Student: The target is a DUF2695 domain-containing protein from Actinomycetes.

Target sequence: MKANTKSAEAERIVREAALALMTPDLGECLVCFVDRQLRSFGYDNTHRFTLQYRDASAPRSTAIIKRLSRLGACCCDCEIFLNAYEPAFALWSKERWVEDPSGGEICIEGGPPDVMPPCAGVRRGTVMPCRNWVRALRRGR

Starting binder: SERVREAVRKLLEAAKRYPDDDVLEIIFRFLRENAGAVGEIVRDLLAESDMEDFSEPARKEVRKLLRKIAEEEEKRAQ

Predicted starting complex, target first:
Amino acid sequence: MKANTKSAEAERIVREAALALMTPDLGECLVCFVDRQLRSFGYDNTHRFTLQYRDASAPRSTAIIKRLSRLGACCCDCEIFLNAYEPAFALWSKERWVEDPSGGEICIEGGPPDVMPPCAGVRRGTVMPCRNWVRALRRGR
Amino acid sequence: SERVREAVRKLLEAAKRYPDDDVLEIIFRFLRENAGAVGEIVRDLLAESDMEDFSEPARKEVRKLLRKIAEEEEKRAQ
């Protein structure tokens, strides 16, 4: 196999990998997909991952951006997590107290999980989150 | 996902099979650009591999990739 042909094969495998990276898993909800994509690639102040999800898993949801805007997530993927949804309360860590080296105690604040559990699954065609996510208390109107 | 893991496995196997500099650049540029998404998979697959199966240029690329993966993991922790 000549070097030119070897490079073409490598490029083909790269394209296969790129496609796999940009595709929601079977049964993965919108919010879990966008969460993992933001964690992997960062945000760019657009709806890029929301639209990737719609195109792959919910093509009939043509008003998805308008829906998210009503929930307060009008401008980019990251606003989903600021204004629309948060991890379900059962997933949050508890406040706890630990002894510091000086013999006192410090409060370790409770908060959302550092790592979400695997997506709990949704049916194809929905843009609703799985049960691991709930509406944010202070979401936009 | 299993699809991503299989695709990364194919890339690493291509790096073993075709140690040409231009082929390695195609493969490892992609892996470095996506280090945040593929880092855990790369570590798992390398743990299953014998590094002697890679050429020296490919091992150099693997070391650079692992450094990039560590950098991305550190950013995520911040």
């Amino acid at each position: 196999m000549k070097a030119n042909t070897k490079s073409a094969e490598a490029e083909r495998i790269v394209r296969e990998a790129a496609l796999a990276l940009m595709t929601p898993d079977l049964g993965e909800c919108l919010v879990c997909f966008v969460d993992r994509q933001l964690r992997s690639f960062g945000y760019d102040n657009t709806h890029r991952f929301t639209l990737q999800y719609r195109d792959a898993s919910a093509p009939r949801s043509t008003a998805i951006i308008k829906r998210l805007s009503r929930l307060g997530a009008c401008c980019c993927d990251c606003e989903i997590f600021l204004n629309a949804y948060e991890p379900a309360f059962a997933l949050w860590s508890k406040e706890r107290w630990v002894e510091d080296p000086s013999g006192g105690e410090i409060c370790i604040e409770g908060g959302p999980p550092d790592v979400m559990p695997p997506c709990a699954g949704v049916r194809r065609g929905t843009v609703m989150p799985c049960r691991n996510w709930v509406r944010a208390l202070r979401r936009g109107r | 996902s299993e699809r991503v893991r299989e695709a990364v496995r194919k890339l690493l196997e291509a790096a073993k099979r075709y140690p040409d500099d231009d082929v390695l650049e195609i493969i490892f540029r992609f892996l470095r650009e996506n280090a945040g998404a593929v880092g855990e998979i790369v570590r798992d697959l390398l743990a299953e591999s014998d590094m002697e199966d890679f050429s020296e240029p490919a091992r150099k690329e693997v070391r650079k990739l692992l450094r990039k993966i560590a950098e991305e993991e550190e950013k995520r922790a911040q």

Tutor: All structures and binding outcomes here are computed predictions, not measurements.

Student: The first mutant is V4->L. In helix 1, binder V4 rests against target A20 and L21. What happens?

Tutor: The predicted effect is neutral, so the starting design remains the current lead. Leucine meets the same residues, and its extra carbon seems to add little.

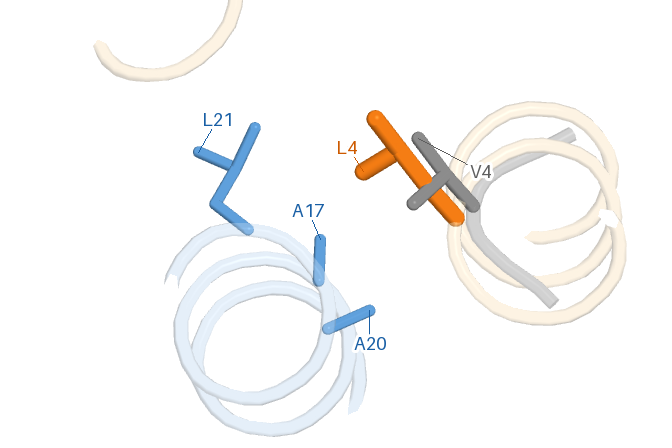
Binder V4->L beside target A17, A20 and L21, with the old side chain gray, the new one orange and target residues blue. In every panel, a dashed line is a polar contact in that particular model; the discussion ignores those that don't recur across predictions.

Student: What about V4->G/L11->Q? Binder V4 touches target A20 and L21, while L11, also in helix 1, covers target I13 and V14.

Tutor: Predicted binding hardly changes, and neither swap is kept. Glycine only grazes its neighbors, and glutamine retains target I13. These hydrophobic contacts appear to have some slack.

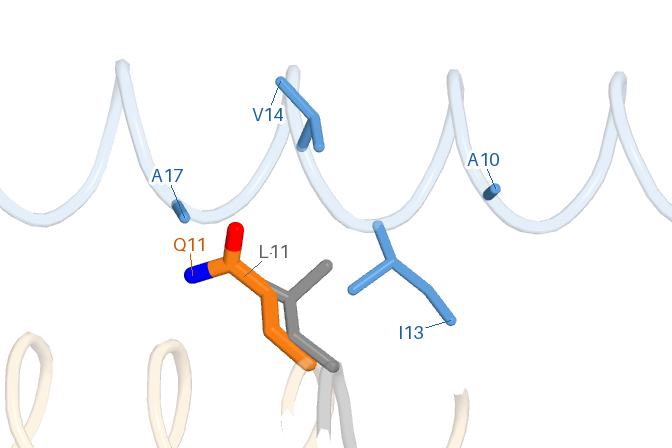
Binder L11->Q near target A10, I13, V14 and A17.

Student: In helix 2, binder N34 lies against target L21. How does N34->M fare?

Tutor: It makes no real difference to predicted binding, so N34 stays. The greasier methionine also reaches target F41, but an added contact need not bring a gain.

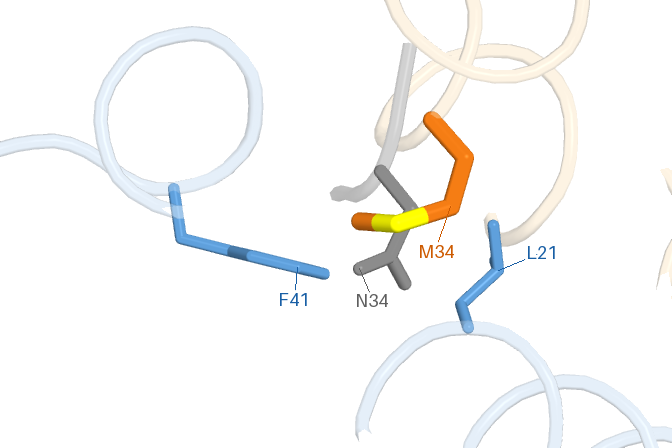
Binder N34->M with target L21 and F41.

Student: And D20->P/I26->Q? Binder loop residue D20 forms a salt bridge with target K6, and I26 in helix 2 sits against target S7, A10 and E11.

Tutor: The predicted effect is negative, and the pair is dropped. Proline loses the salt bridge, while glutamine only brushes target E11 and V14. Lost charge pairing, looser packing or both could be responsible.

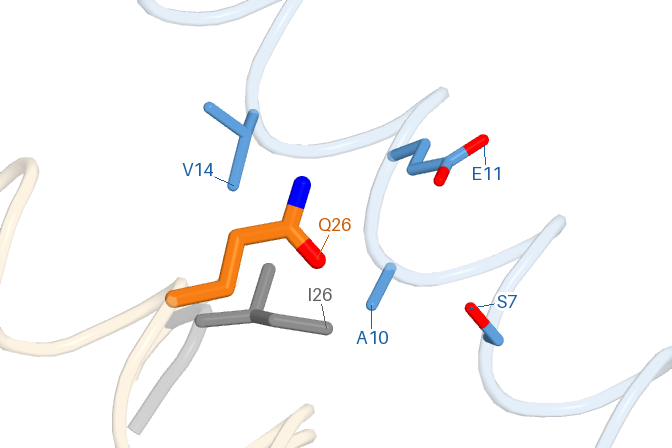
Binder I26->Q among target S7, A10, E11 and V14.

Student: I27->L/G36->R changes helix 2, where binder I27 contacts target A10 and binder G36 skims target S40. What follows?

Tutor: This mutant is predicted to improve binding and becomes the current lead. Leucine keeps target A10, while arginine lies along target S40 and hydrogen-bonds to the backbone of target R39. Arginine's reach is a plausible reason, though neither swap is tested alone.

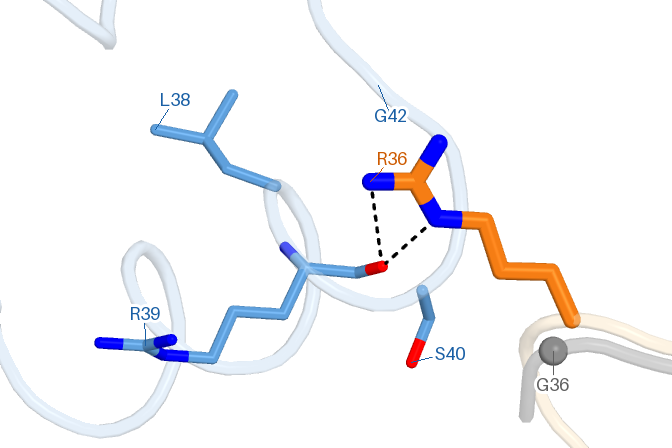
Binder G36->R beside target L38, R39, S40 and G42.

Student: Binder K10, in helix 1, now only grazes target I13 and E16. What does K10->L do?

Tutor: Predicted binding stays level, and the swap is set aside. Leucine makes only a glancing contact with target I13, suggesting a position at the edge of the interface.

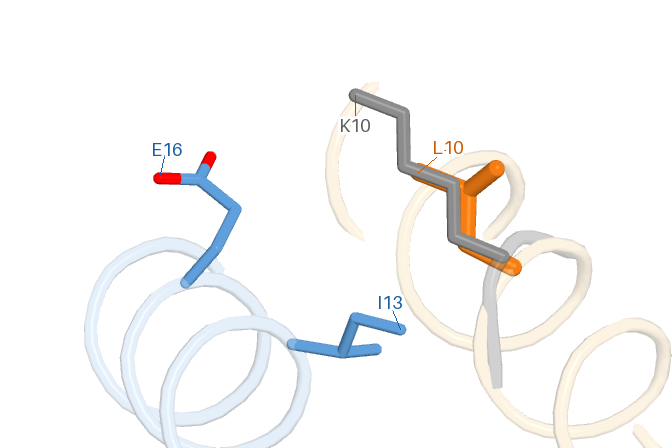
Binder K10->L near target I13 and E16.

Student: How about L11->Y/L27->F? Binder L11 touches target I13 and V14, and binder L27 touches target A10.

Tutor: Together they are predicted to impair binding, so both leucines stay. Each ring keeps the old contacts, with tyrosine adding target A17 and phenylalanine adding target I13. Those contacts don't explain the loss, although two large rings around I13 might crowd each other.

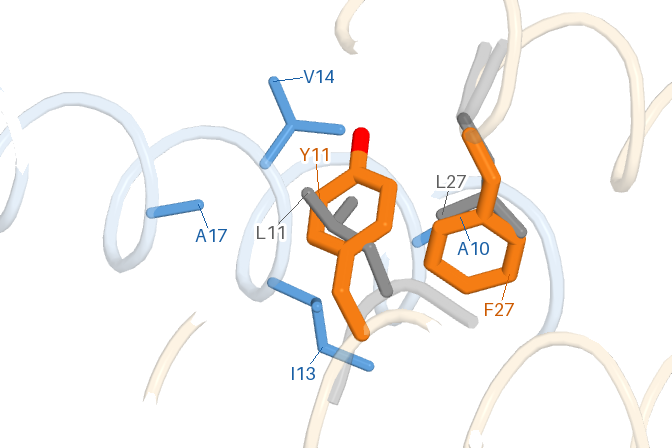
Binder L11->Y/L27->F with target A10, I13, V14 and A17.

Student: Take Y18->F/D22->E. Binder loop residue Y18 leans on target K6 and E9, while D22 in helix 2 brushes target A3 and S7.

Tutor: The predicted effect is neutral, and the current lead stands. Phenylalanine keeps tyrosine's partners and adds target M1, while glutamate just reaches target S7. The tyrosine hydroxyl looks dispensable.

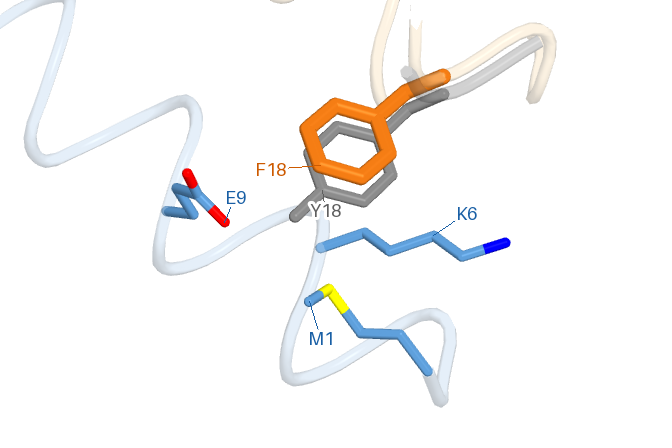
Binder Y18->F beside target M1, K6 and E9.

Student: What of L27->G/R76->K? Binder L27 rests on target A10, and R76 in helix 3 lightly touches target R39.

Tutor: Here the predicted effect is negative, and neither swap survives. Lysine keeps the faint R39 contact, but glycine gives up target A10 and scarcely meets target V14. Glycine is the likelier cause, since it removes packing and tends to destabilize helices.

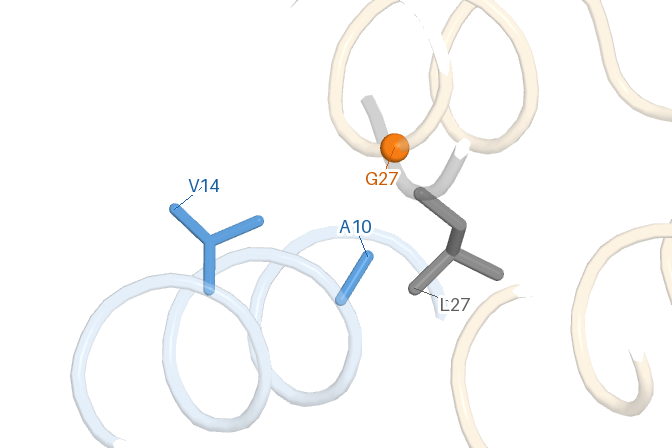
Binder L27->G near target A10 and V14.

Student: And L27->R alone, replacing that same contact with target A10?

Tutor: It is predicted to impair binding, so L27 remains. Arginine only skims target A10 and V14, and binder Y18 loses its hold on target K6. A charged group probably suits this nonpolar patch poorly.

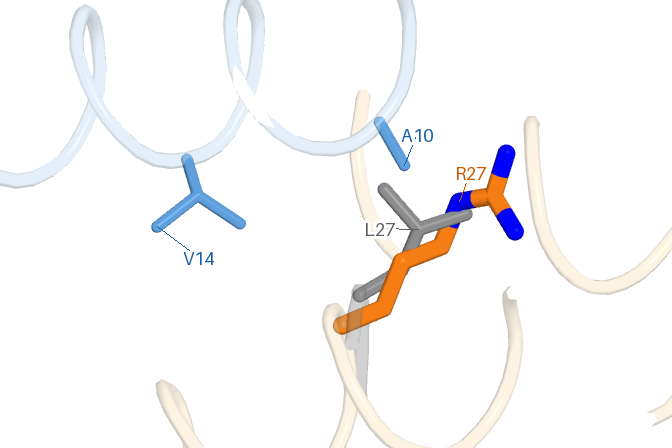
Binder L27->R near target A10 and V14.

Student: What happens with K10->L/L27->F? Binder K10 brushes target I13 and E16, and binder L27 sits on target A10.

Tutor: The predicted effect is positive, making this the current lead, with G36->R retained. Binder L10 has no stable target contact, while F27 spans target A10 and I13. The ring may cover this patch better, but K10->L alone is neutral and L27->F loses alongside L11->Y, so the benefit seems to depend on the combination.

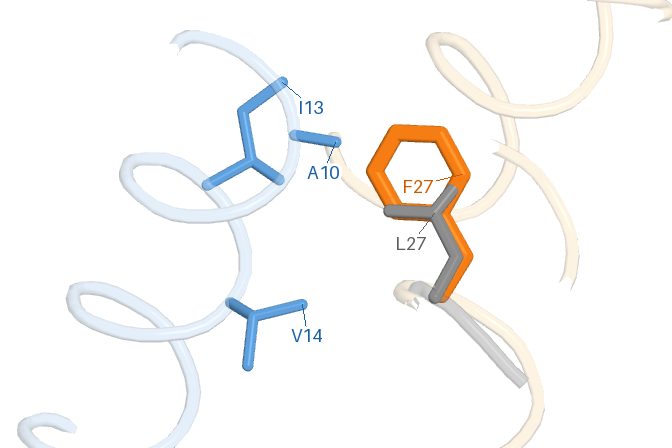
Binder L27->F with target A10, I13 and V14.

Student: Early in helix 1, binder R3 lies against target A20 and T23. How does R3->N do?

Tutor: This swap is predicted to improve binding and joins the current lead. Asparagine settles against target D25, hydrogen-bonding through both side chain and backbone. A short polar residue probably lets that carboxylate approach the start of the helix, where backbone NH groups are free.

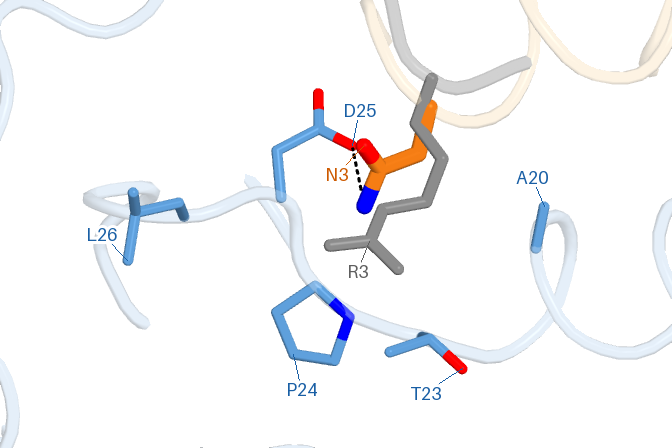
Binder R3->N beside target A20, T23, P24, D25 and L26.

Student: Binder F27 touches target A10 and I13. What if F27->L restores the leucine?

Tutor: Predicted binding is about the same, so F27 stays. Leucine touches target A10, and binder L11 regains target V14, perhaps compensating. In this background the ring does not appear essential.

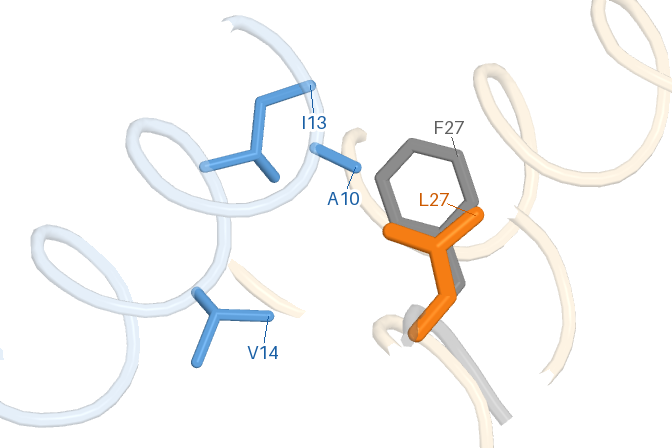
Binder F27->L with target A10, I13 and V14.

Student: Consider L11->V/D20->E. Binder L11 contacts target I13, and binder D20 pairs with target K6.

Tutor: The predicted effect is neutral, and neither is adopted. Valine only grazes target I13 and A17, while glutamate lies along K6 and preserves the salt bridge. Either acid seems to serve.

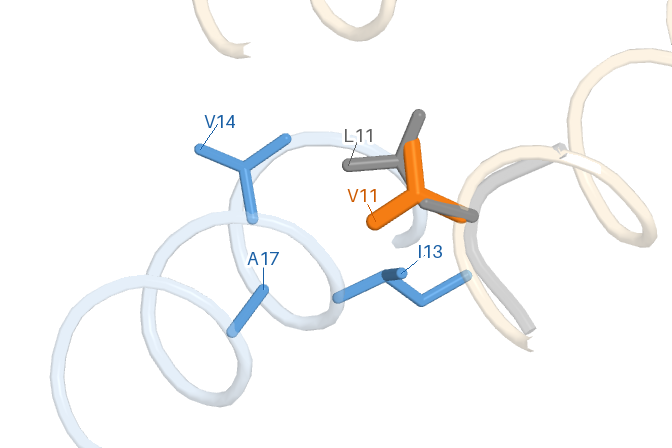
Binder L11->V near target I13, V14 and A17.

Student: And L11->I/V38->Y? Binder L11 rests on target I13, while V38 in helix 2 hardly reaches target L21.

Tutor: The pair is predicted to impair binding and is discarded. Isoleucine covers target I13, V14 and A17, and tyrosine hydrogen-bonds to target S40 and the backbone of target R36. However, binder N34, R36 and A37 lose their packing against target L21, S40 and F41, respectively. The bulky tyrosine may displace that stretch, though its effect isn't isolated.

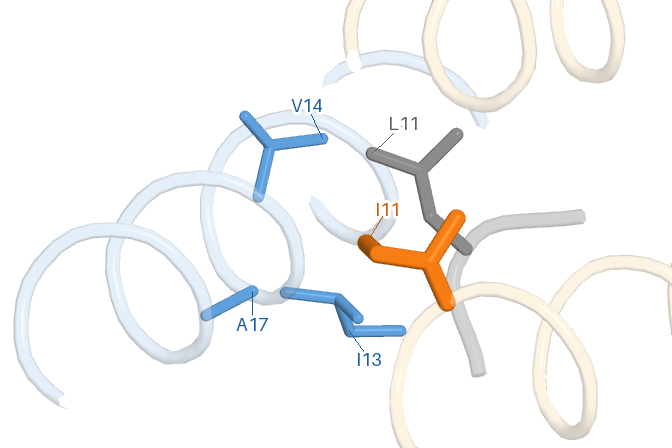
Binder L11->I near target I13, V14 and A17.

Student: What does L11->V do by itself, in place of the leucine touching target I13?

Tutor: It leaves predicted binding essentially unchanged, and L11 stays. Valine again just brushes target I13 and A17, so close packing here seems optional.

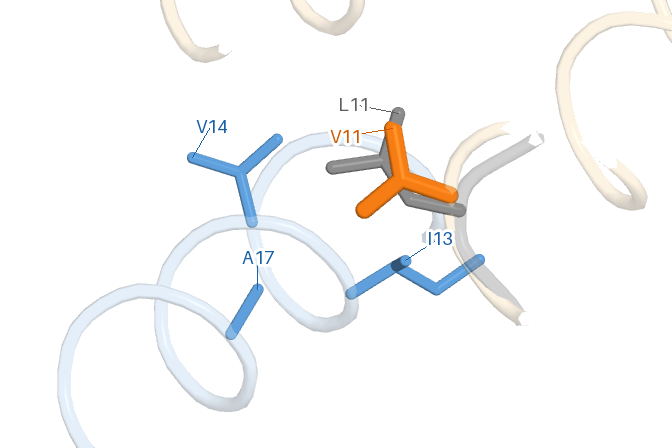
Binder L11->V beside target I13, V14 and A17.

Student: How about N3->H/F30->L? Binder N3 hydrogen-bonds to target D25, and F30 in helix 2 covers target V14, A17, A18 and L21.

Tutor: The predicted effect is strongly negative, so the current lead holds. Histidine leaves D25 for target A20 and T23, leucine falls short of L21, and binder Y18 and V23 lose their packing against target K6. Both swaps may weaken anchoring points, but their shares can't be separated.

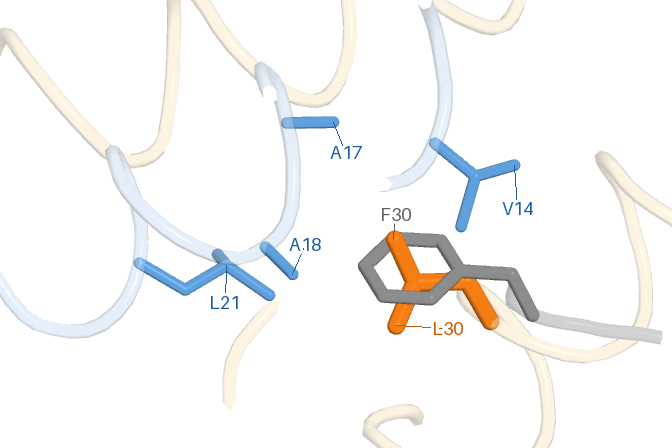
Binder F30->L among target V14, A17, A18 and L21.

Student: And S1->Y/Y18->N? At the binder's N-terminus, S1 hydrogen-bonds to target D25 and touches target R36, while binder Y18 leans on target K6.

Tutor: This mutant is predicted to impair binding greatly and is not kept. Binder Y1 still meets target R36 and bonds to D25 through its backbone. Binder N18 has no lasting target contact, and the salt bridge from binder D20 to K6 disappears. That suggests the ring at 18 supports the loop, though S1->Y may contribute to the loss.

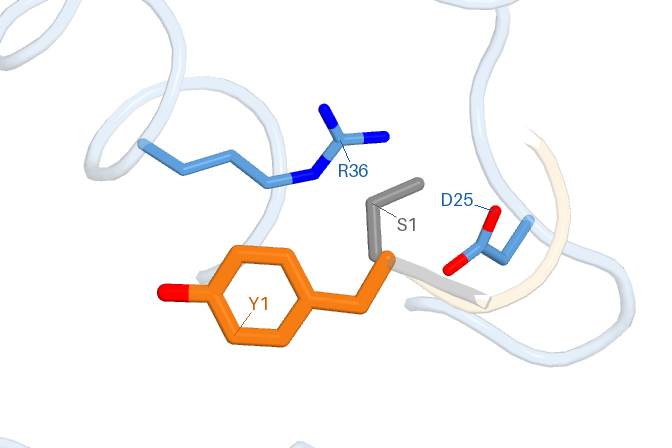
Binder S1->Y with target D25 and R36.

Student: Which design comes out best overall?

Tutor: The one carrying R3->N/K10->L/I27->F/G36->R. It is predicted to bind far better than the start, and its interface is modelled with confidence.

Final binder: SENVREAVRLLLEAAKRYPDDDVLEIFFRFLRENARAVGEIVRDLLAESDMEDFSEPARKEVRKLLRKIAEEEEKRAQ

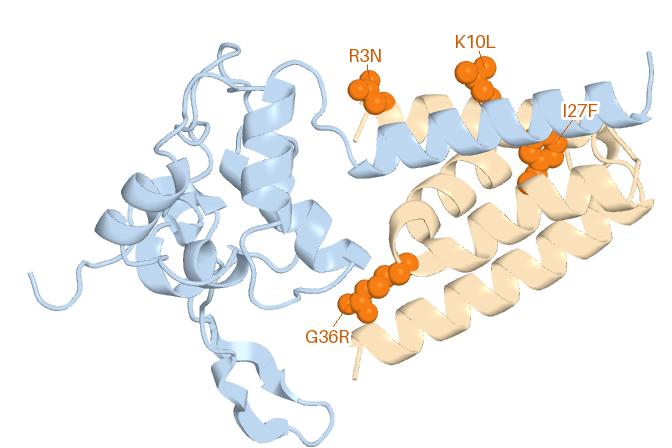
The final complex, with the target pale blue, the binder pale orange and side chains that differ from the start as orange spheres.

Student: So what does this target want from a binder?

Tutor: The predictions favor hydrophobic side chains along the target helix from A10 to L21: binder I26, phenylalanine or leucine at 27, and F30. The evidence for 26 and 30 comes from contacts and paired swaps. Binder positions 4, 11 and 34 tolerate some variation.

Around that core, they favor a short polar asparagine at binder position 3 for target D25, the only gain traced to a single swap. They also favor an aromatic ring at 18 and an acid at 20 for target K6, and probably arginine at 36 for target R39 and S40.

They argue against arginine at binder position 27. With less certainty, because the swaps come in pairs, they also disfavor glycine there, proline at 20, glutamine at 26, tyrosine at 11 or 38, and removing the rings at 18 or 30.